The surface that this nanobody covers on Tail protein X, from Pseudomonadota, has three parts: a helical face mixing acidic and hydrophobic side chains, a strand with backbone available for hydrogen bonding, and a loop bearing a tryptophan.

Target sequence: MTKRDPINYRVRNGERLDQIIYRHYDIKSDELSDILEFIYVSNPHLAAIKQPFKTPLTIFLPSLPELVKSQGVNLWD

Starting nanobody: QVQLQESGGGLVQAGDSLRLSCTTSGSGFIIDSTGWFRQAPGEEREFGASIKSDGSTDYADSVKGRFTISRDNAKNTVYLQMNSLKAEDTAVYYCAAIVRLPRARNLGLKYWGQGTQVTVSS

Predicted structure:
């Protein structure tokens, strides 16, 4: 479901990270900001790179762990 | 990333006690809760106990009064003390954690250990 093999993705000129995330992962729009943080942690070099991206650039797209709501009384539903 | 390592499983007799340990490794994450689950052969994985970052605990009815979950933050380790073990407690016991990145707004990440076998003979 959210489990995909990790890949090193060669960016196409003019792409943005949110486009790549939506295309590669099966996520909802309210999940995007947290997944962006996960990708930046996985790719520290992206912090200094402006978007839209220019080539050449490769980004690591890890397998996502199981996503859950992180707040609330019953975390283990 | 985050890794969970269980230990302490084994073969014991009914009435015995056993203590399981779950050590969490990895950096850059905040642990919101750690829990113990178990799965008997042919059954679905079921909740046993959990402990939140604020120290609050929760237990399944089947283990209340017999199992105690606790945490040693200095060792990043959560323990499950299992007393008065019964044959029906036989299962693979899994540690699980819900963690988040420090700036995360809505999502936690759930990680599972590999499991440790507990066998209670009569």
């Amino acid at each position: 479901m959210t489990k995909r093999d990790p890949i090193n993705y060669r960016v196409r000129n003019g792409e943005r990270l949110d486009q790549i995330i939506y295309r590669h992962y099966d996520i909802k729009s309210d999940e995007l900001s947290d997944i962006l943080e996960f990708i930046y942690v996985s790719n520290p070099h992206l912090a200094a790179i402006k978007q839209p991206f220019k080539t050449p650039l490769t980004i690591f797209l890890p397998s996502l762990p199981e996503l859950v709501k992180s707040q609330g009384v019953n975390l283990w539903d | 990333q985050v890794q969970l390592q269980e230990s302490g499983g084994g073969l014991v007799q009914a009435g015995d006690s056993l203590r399981l340990s779950c050590t969490t490794s990895g950096s850059g994450f905040i642990i919101d809760s750690t829990g113990w689950f178990r799965q008997a052969p042919g059954e679905e994985r079921e909740f046993g106990a959990s402990i939140k970052s604020d120290g609050s605990t929760d237990y399944a009815d089947s283990v209340k009064g017999r199992f105690t979950i606790s945490r040693d933050n200095a060792k990043n380790t959560v323990y499950l003390q299992m007393n008065s073990l019964k044959a029906e407690d036989t299962a693979v016991y899994y540690c699980a954690a819900i963690v988040r990145l420090p700036r995360a707004r809505n999502l936690g990440l759930k990680y599972w250990g590999q499991g440790t076998q507990v066998t209670v003979s009569s």

Residues are numbered sequentially along each chain, without an antibody scheme. The binder's third antigen-binding loop, CDR3, makes most of the contacts, lying against target Asp34, Glu37 and Phe38 and pairing with the backbone of target Glu66, Val68 and Ser70. Binder Ser33, Phe37, Ala96, Ile98 and Lys110 gather around target Trp76. All structures and outcomes here are computed rather than measured, so they may be mistaken.

## Mutant 1: position 109

Binder Leu109, in CDR3, rests against target Phe38 and Pro65. What does p.Leu109Phe do?

The mutant is superior by the score and becomes the best design so far. Phenylalanine keeps both contacts and adds target Ile35 and Leu67, suggesting that the larger ring fills this hydrophobic patch more completely.

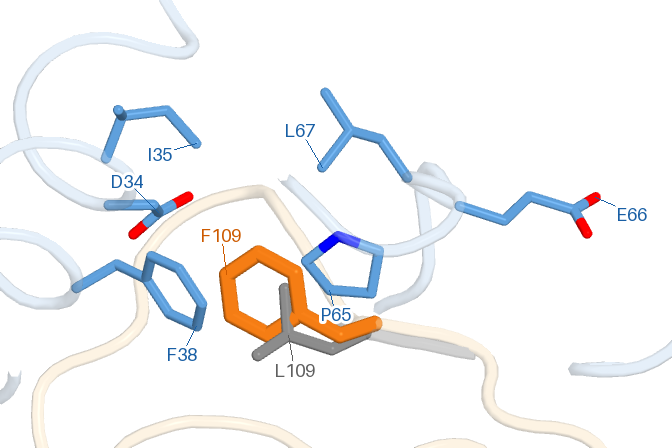
The p.Leu109Phe site, with the old side chain gray, the new one orange, and target residues including Ile35, Phe38, Pro65 and Leu67 blue. These views use one predicted model apiece and draw its polar contacts as dashes; the text counts only contacts that most of the models share.

## Mutant 2: positions 101 and 107

In CDR3, Leu101 touches target Glu37 and Phe38, while Leu107 touches target Glu31, Asp34, Ile35 and Leu67. How does p.Leu101Lys/p.Leu107Asn fare?

By the score, it is far inferior. Lys101 forms a salt bridge with target Glu37 but leaves Phe38, and Asn107 only hydrogen-bonds to the backbone of target Asp30. These polar contacts probably cannot repay the lost packing.

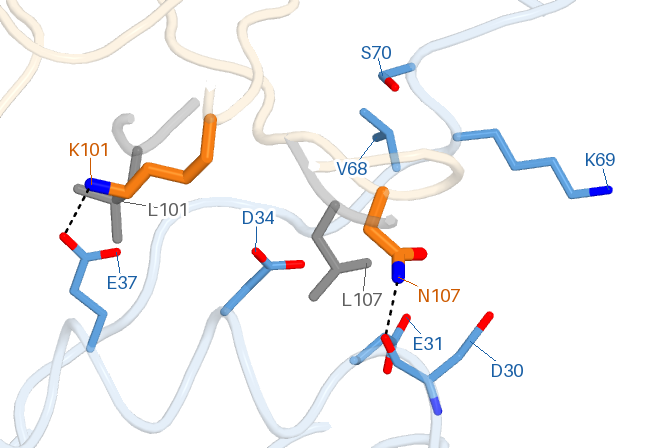
Mutations p.Leu101Lys/p.Leu107Asn with target Asp30, Glu31, Asp34 and Glu37.

## Mutant 3: position 110

CDR3's Lys110 lies against target Glu66, Val68 and Trp76, forming a salt bridge with the glutamate. What follows from p.Lys110Leu?

The result is inferior by the score. Leucine preserves the packing and the backbone hydrogen bond to target Glu66, so the missing charge pair is the likely cost.

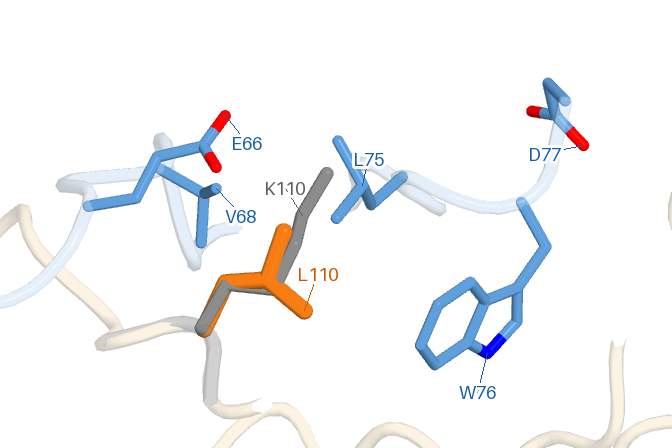
Mutation p.Lys110Leu beside target Glu66, Val68 and Trp76.

## Mutant 4: positions 33 and 34

In CDR1, Ser33 hydrogen-bonds to target Trp76, which binder Thr34 only grazes. Where does p.Ser33Asn/p.Thr34Gly land?

It proves far inferior by the score. Asn33 touches target Leu75 and Trp76 without the hydrogen bond, and binder Ile98 loses contact with the tryptophan. Glycine may also loosen the loop, but the two effects cannot be separated.

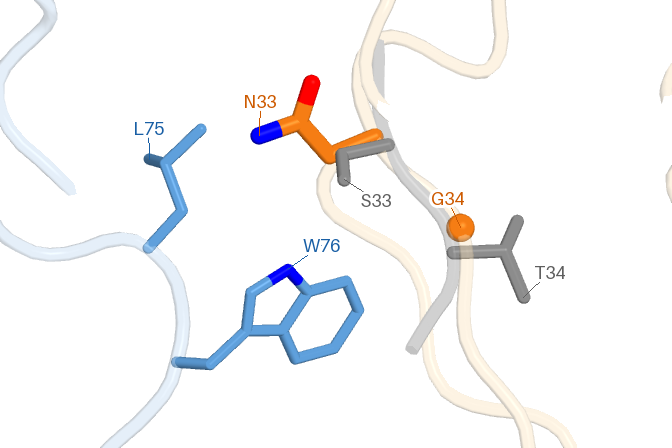
Mutations p.Ser33Asn/p.Thr34Gly near target Leu75 and Trp76.

## Mutant 5: position 29

In the best design so far, Phe29 of CDR1 meets target Phe38. How does p.Phe29Leu compare?

This mutant is inferior by the score. Leucine finds no lasting contact with the target, probably because it lacks the ring's reach.

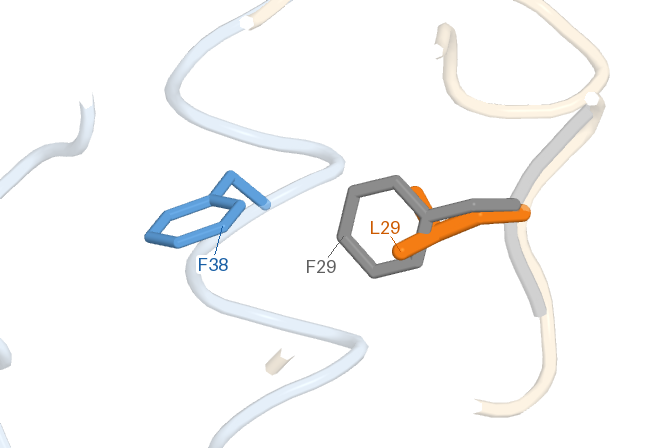
Mutation p.Phe29Leu with target Phe38.

## Mutant 6: positions 35 and 105

CDR1's Gly35 scarcely meets target Trp76, and the backbone of CDR3's Arg105 hydrogen-bonds to target Asp34 and Gln71. What comes of p.Gly35Tyr/p.Arg105Tyr?

The score marks it as greatly inferior. Tyr35 packs and hydrogen-bonds with target Trp76, but binder Ser33 loses both of those interactions, as if crowded out. Tyr105 retains only the bond to target Asp34, so either mutation could contribute.

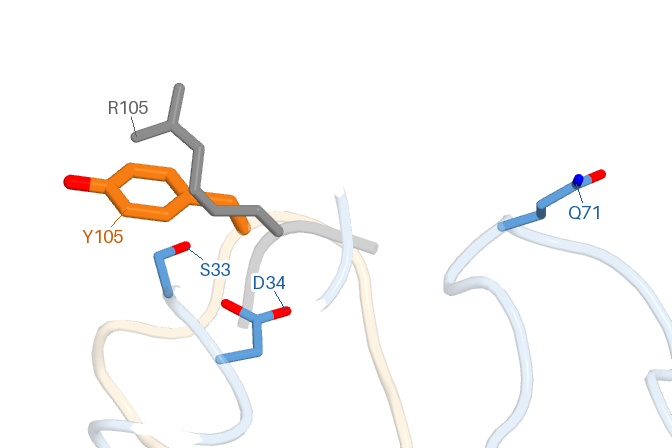
Mutation p.Arg105Tyr with target Ser33, Asp34 and Gln71.

## Mutant 7: positions 105 and 111

Binder Arg105 bonds to target Asp34 and Gln71, while Tyr111, at the end of CDR3, leans on target Pro65. What happens with p.Arg105His/p.Tyr111Thr?

It is far inferior by the score. The binder cannot be placed reliably, so no new contacts explain the result. Losing the aromatic ring against proline is one possible cause.

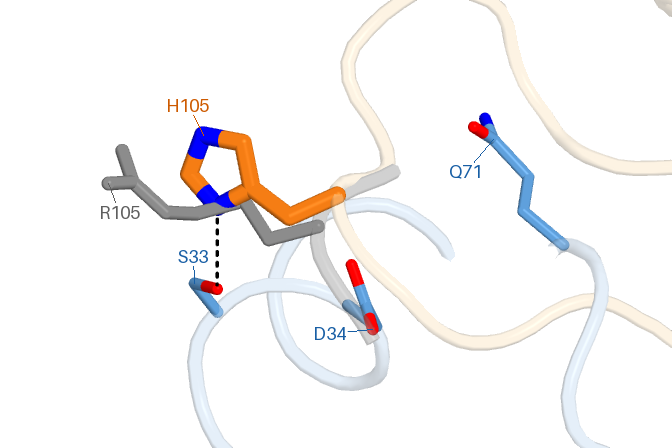
The p.Arg105His site and target Ser33, Asp34 and Gln71.

## Mutant 8: positions 50 and 111

Ser50 in CDR2 brushes target Trp76, and binder Tyr111 covers target Pro65. How is p.Ser50Asn/p.Tyr111Phe judged?

By the score, the pair is inferior. Asn50 now rests on target Trp76 and Phe111 keeps the proline contact, while binder Arg105 loses its bond to target Gln71. These small shifts offer no clear explanation.

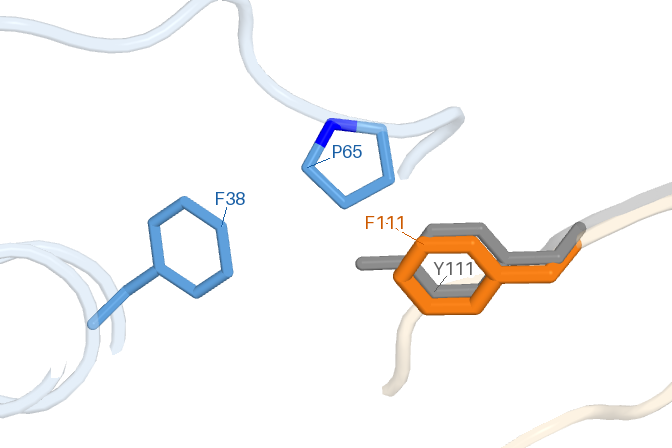
Mutation p.Tyr111Phe beside target Phe38 and Pro65.

## Mutant 9: positions 32 and 111

CDR1's Asp32 only skims target Leu75, whereas binder Tyr111 sits against target Pro65. What is the effect of p.Asp32Ser/p.Tyr111Gly?

The mutant comes out far inferior by the score, and its position on the target is uncertain. Glycine removes the ring and frees the backbone, which might unsettle CDR3, though the serine's share is unknown.

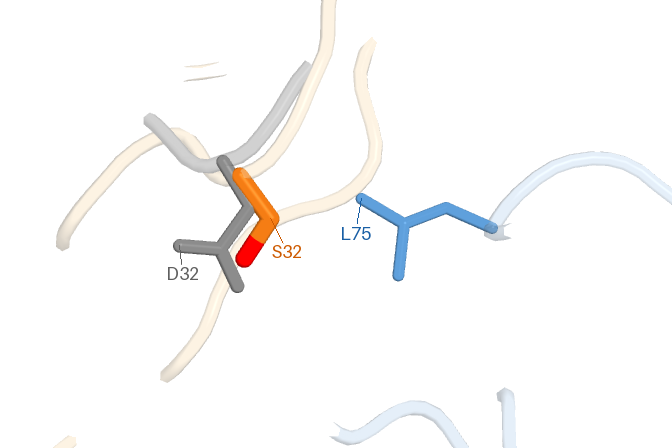
Mutation p.Asp32Ser near target Leu75, with the mutant laid onto the earlier design's pose.

## Mutant 10: positions 32 and 107

Binder Asp32 hardly engages target Leu75, while binder Leu107 contacts target Glu31, Asp34, Ile35 and Leu67. What does p.Asp32Arg/p.Leu107Asn bring?

The design is inferior by the score. The binder sits differently, with Arg32 forming a salt bridge to target Glu37 and touching target Val41 and Trp76. Asn107 merely grazes target Ser33, so the lost leucine packing may outweigh these gains.

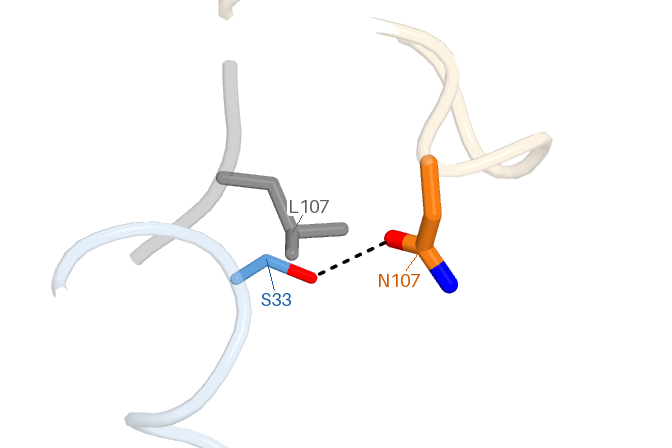
Mutation p.Leu107Asn near target Ser33, with the old binder laid onto the new pose.

## Mutant 11: positions 101 and 110

Binder Leu101 touches target Glu37 and Phe38, and binder Lys110 pairs its charge with target Glu66. How does p.Leu101Pro/p.Lys110Leu turn out?

It is superior by the score, and both mutations join Phe109 in the best design so far. Both positions keep their packing partners, the salt bridge disappears, and binder Phe29 gains target Val41. Since p.Lys110Leu alone was inferior, proline probably supplies the benefit, at least in this pairing, perhaps by stiffening CDR3.

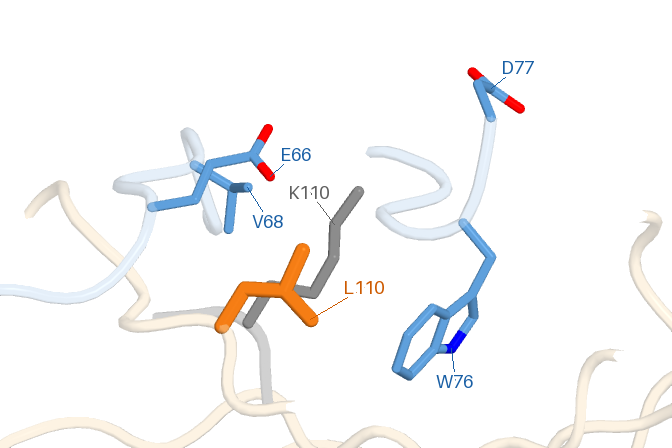
The p.Lys110Leu site among target Glu66, Val68 and Trp76.

## Mutant 12: positions 32 and 96

Binder Asp32 now brushes target Ser70, and Ala96 of CDR3 touches target Trp76. What results from p.Asp32Tyr/p.Ala96Ser?

The score finds it inferior. Tyr32 contacts target Leu75 and Trp76 and bonds to the leucine's backbone, but binder residues 96, 37 and 50 all lose the tryptophan. A polar serine may suit that enclosure less well than alanine.

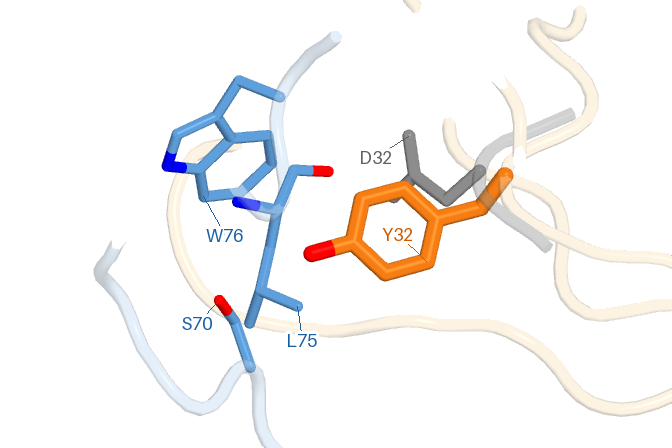
Mutation p.Asp32Tyr with target Ser70, Leu75 and Trp76.

## Mutant 13: positions 35 and 109

Binder Gly35 lies at the edge of target Trp76, and binder Phe109 nestles among target Phe38, Pro65 and Leu67. Where does p.Gly35His/p.Phe109Leu stand?

It is inferior by a wide margin in the score. His35 makes little contact, binder Ala96 loses target Trp76, and Leu109 trades target Leu67 for Leu64. Crowding near the tryptophan and a less filled hydrophobic patch could both contribute.

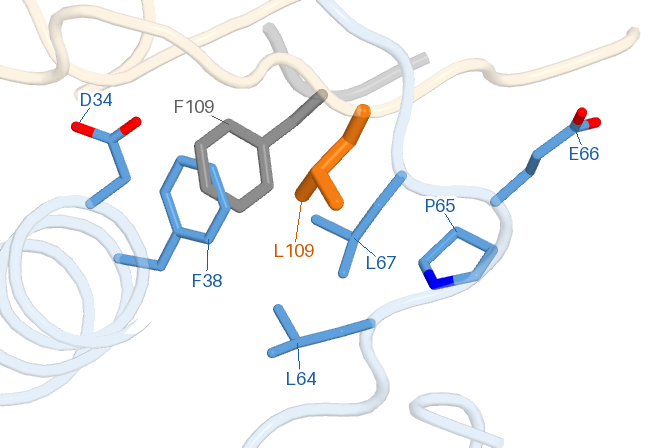
Mutation p.Phe109Leu among target Phe38, Leu64, Pro65 and Leu67.

## Mutant 14: positions 106 and 109

The backbone of CDR3's Asn106 bonds to target Asp34 and Ser70, and binder Phe109 touches target Phe38, Pro65 and Leu67. What about p.Asn106Ser/p.Phe109Leu?

This combination is far inferior by the score. Ser106 keeps the backbone bonds and adds a side-chain bond to target Asp34, but Leu109 loses target Leu67. The extra bond apparently does not offset the pair's costs.

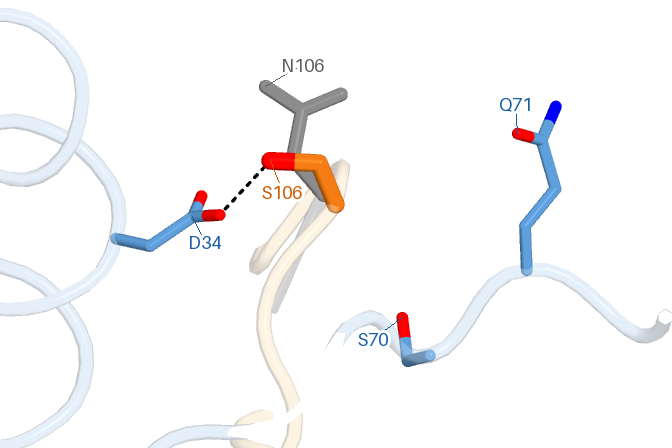
Mutation p.Asn106Ser with target Asp34, Ser70 and Gln71.

## Mutant 15: positions 32 and 52

Binder Asp32 skims target Ser70, and Lys52 in CDR2 has no consistent target partner. How does p.Asp32Ile/p.Lys52Glu perform?

Superior by the score, it becomes the best design so far. Ile32 settles against target Ser70, while Glu52 just grazes target Leu75. Added packing or the rearranged charges may help, but neither mutation is tested alone.

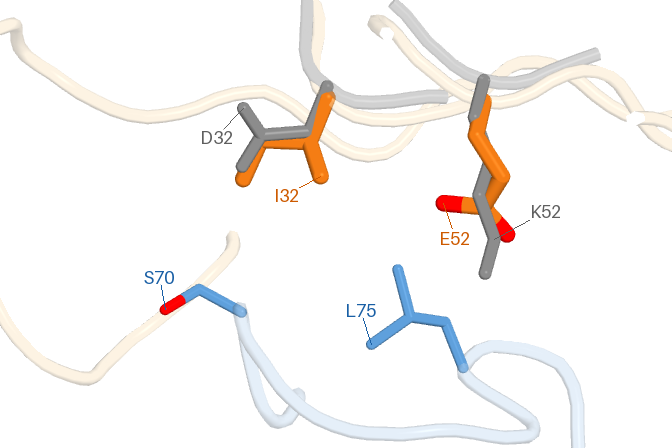
Mutations p.Asp32Ile/p.Lys52Glu near target Ser70 and Leu75.

## Mutant 16: positions 29 and 103

Binder Phe29 contacts target Phe38 and Val41, and CDR3's Arg103 lies along target Glu37. What does p.Phe29Leu/p.Arg103Tyr yield?

The outcome is far inferior by the score. Tyr103 touches target Glu37 and Val41, but Leu29 again has no stable contact. The earlier single mutant suggests that losing this ring explains part of the drop.

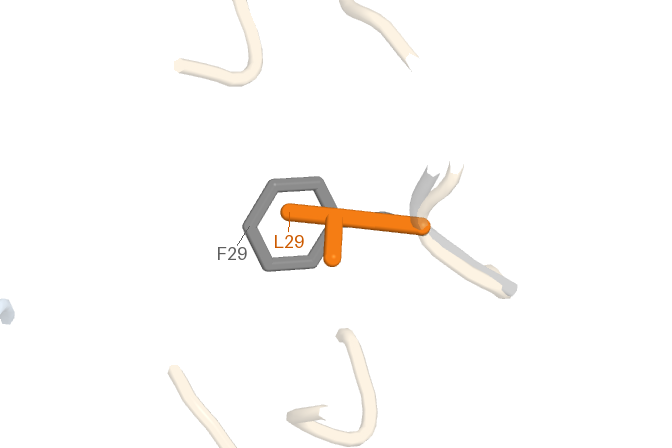
Mutation p.Phe29Leu, with the old binder laid onto the new pose and no target residue close enough to draw.

## Mutant 17: positions 98 and 105

CDR3's Ile98 fits among target Val68, Leu75 and Trp76, while binder Arg105 bonds to target Asp34 and Gln71. How does p.Ile98Tyr/p.Arg105Asn compare?

It ranks as inferior by the score. Tyr98 keeps those partners and bonds to the backbone of target Leu75, but Asn105 loses target Gln71. Binder Ile32 and Leu110 also lose target Ser70 and Val68 respectively, perhaps displaced by the bulky ring.

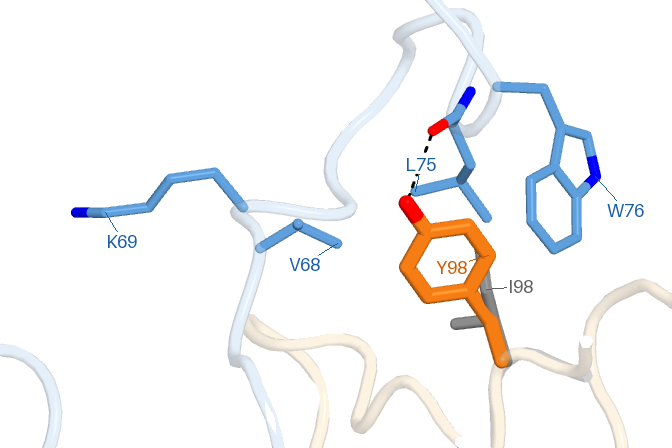
Mutation p.Ile98Tyr among target Val68, Leu75 and Trp76.

## Mutant 18: positions 105 and 107

Binder Arg105 holds target Asp34 and Gln71 through its backbone, and binder Leu107 rests on target Glu31 and Asp34. What follows from p.Arg105Ser/p.Leu107Gln?

By the score, this mutant is inferior. The backbone bonds survive, and Gln107 exchanges target Glu31 for Leu67. The contacts leave the cause unclear, though losing a positive charge beside the acidic helix, or a hydrophobic side chain, could matter.

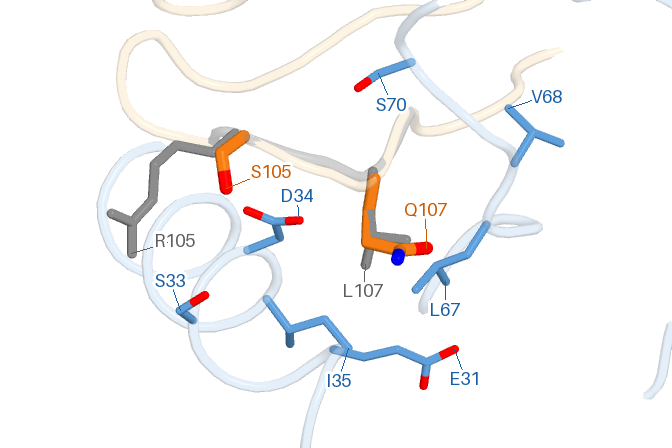
Mutations p.Arg105Ser/p.Leu107Gln with target Glu31, Asp34 and Leu67.

## Mutant 19: position 109

Binder Phe109 now contacts target Phe38, Leu64, Pro65 and Leu67. What does p.Phe109Leu do by itself?

The reversion is inferior by the score. Leucine retains only target Phe38 and Pro65, supporting the idea that this patch suits the larger ring.

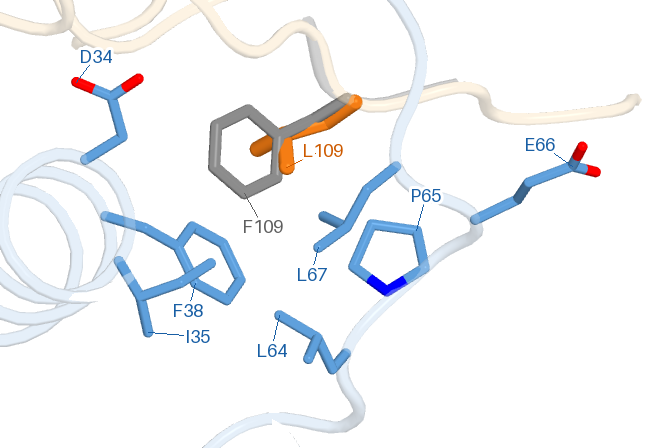
The p.Phe109Leu site with target Phe38, Leu64, Pro65 and Leu67.

## What the target wants

The best design overall is mutant 15, which carries p.Asp32Ile/p.Lys52Glu/p.Leu101Pro/p.Leu109Phe/p.Lys110Leu. It is far superior to the starting nanobody by the score, and its interface is predicted with confidence.

Final sequence: QVQLQESGGGLVQAGDSLRLSCTTSGSGFIIISTGWFRQAPGEEREFGASIESDGSTDYADSVKGRFTISRDNAKNTVYLQMNSLKAEDTAVYYCAAIVRPPRARNLGFLYWGQGTQVTVSS

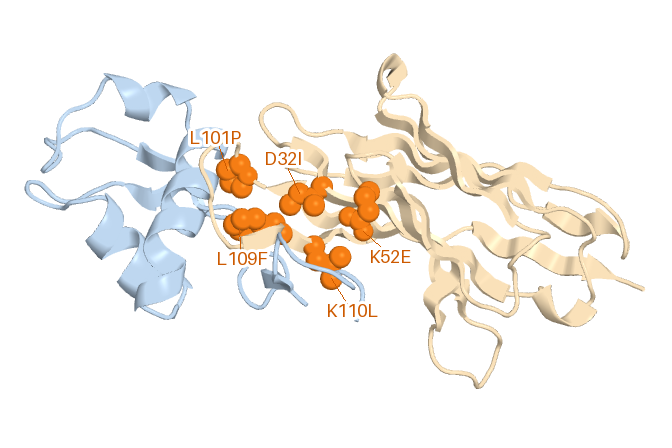
The whole final complex, with the target pale blue, the binder pale orange, and side chains that differ from the start as orange spheres.

The predictions most clearly favor phenylalanine at binder positions 29 and 109, covering the hydrophobic surface around target Phe38; leucine is inferior at either. They also favor Pro101 against the helix and, as a pair, Ile32 and Glu52. Leu110 is accepted alongside Pro101 but is unfavorable alone.

Around target Trp76, the favored arrangement is a hydrogen-bonding Ser33, small Gly35 and Ala96, and hydrophobic Phe37 and Ile98 on the binder. The backbone of binder residues 105 to 110 supplies hydrogen bonds to target Asp34, Glu66, Val68, Ser70 and Gln71.

On the weaker evidence of double mutants, the predictions favor keeping binder Arg105, Leu107 and Tyr111, and avoiding bulk at 35, polar side chains at 107 and small ones at 111. New hydrogen bonds and salt bridges repeatedly appear in inferior mutants, so the modelled interface favors preserving hydrophobic packing over trading it for polar contacts.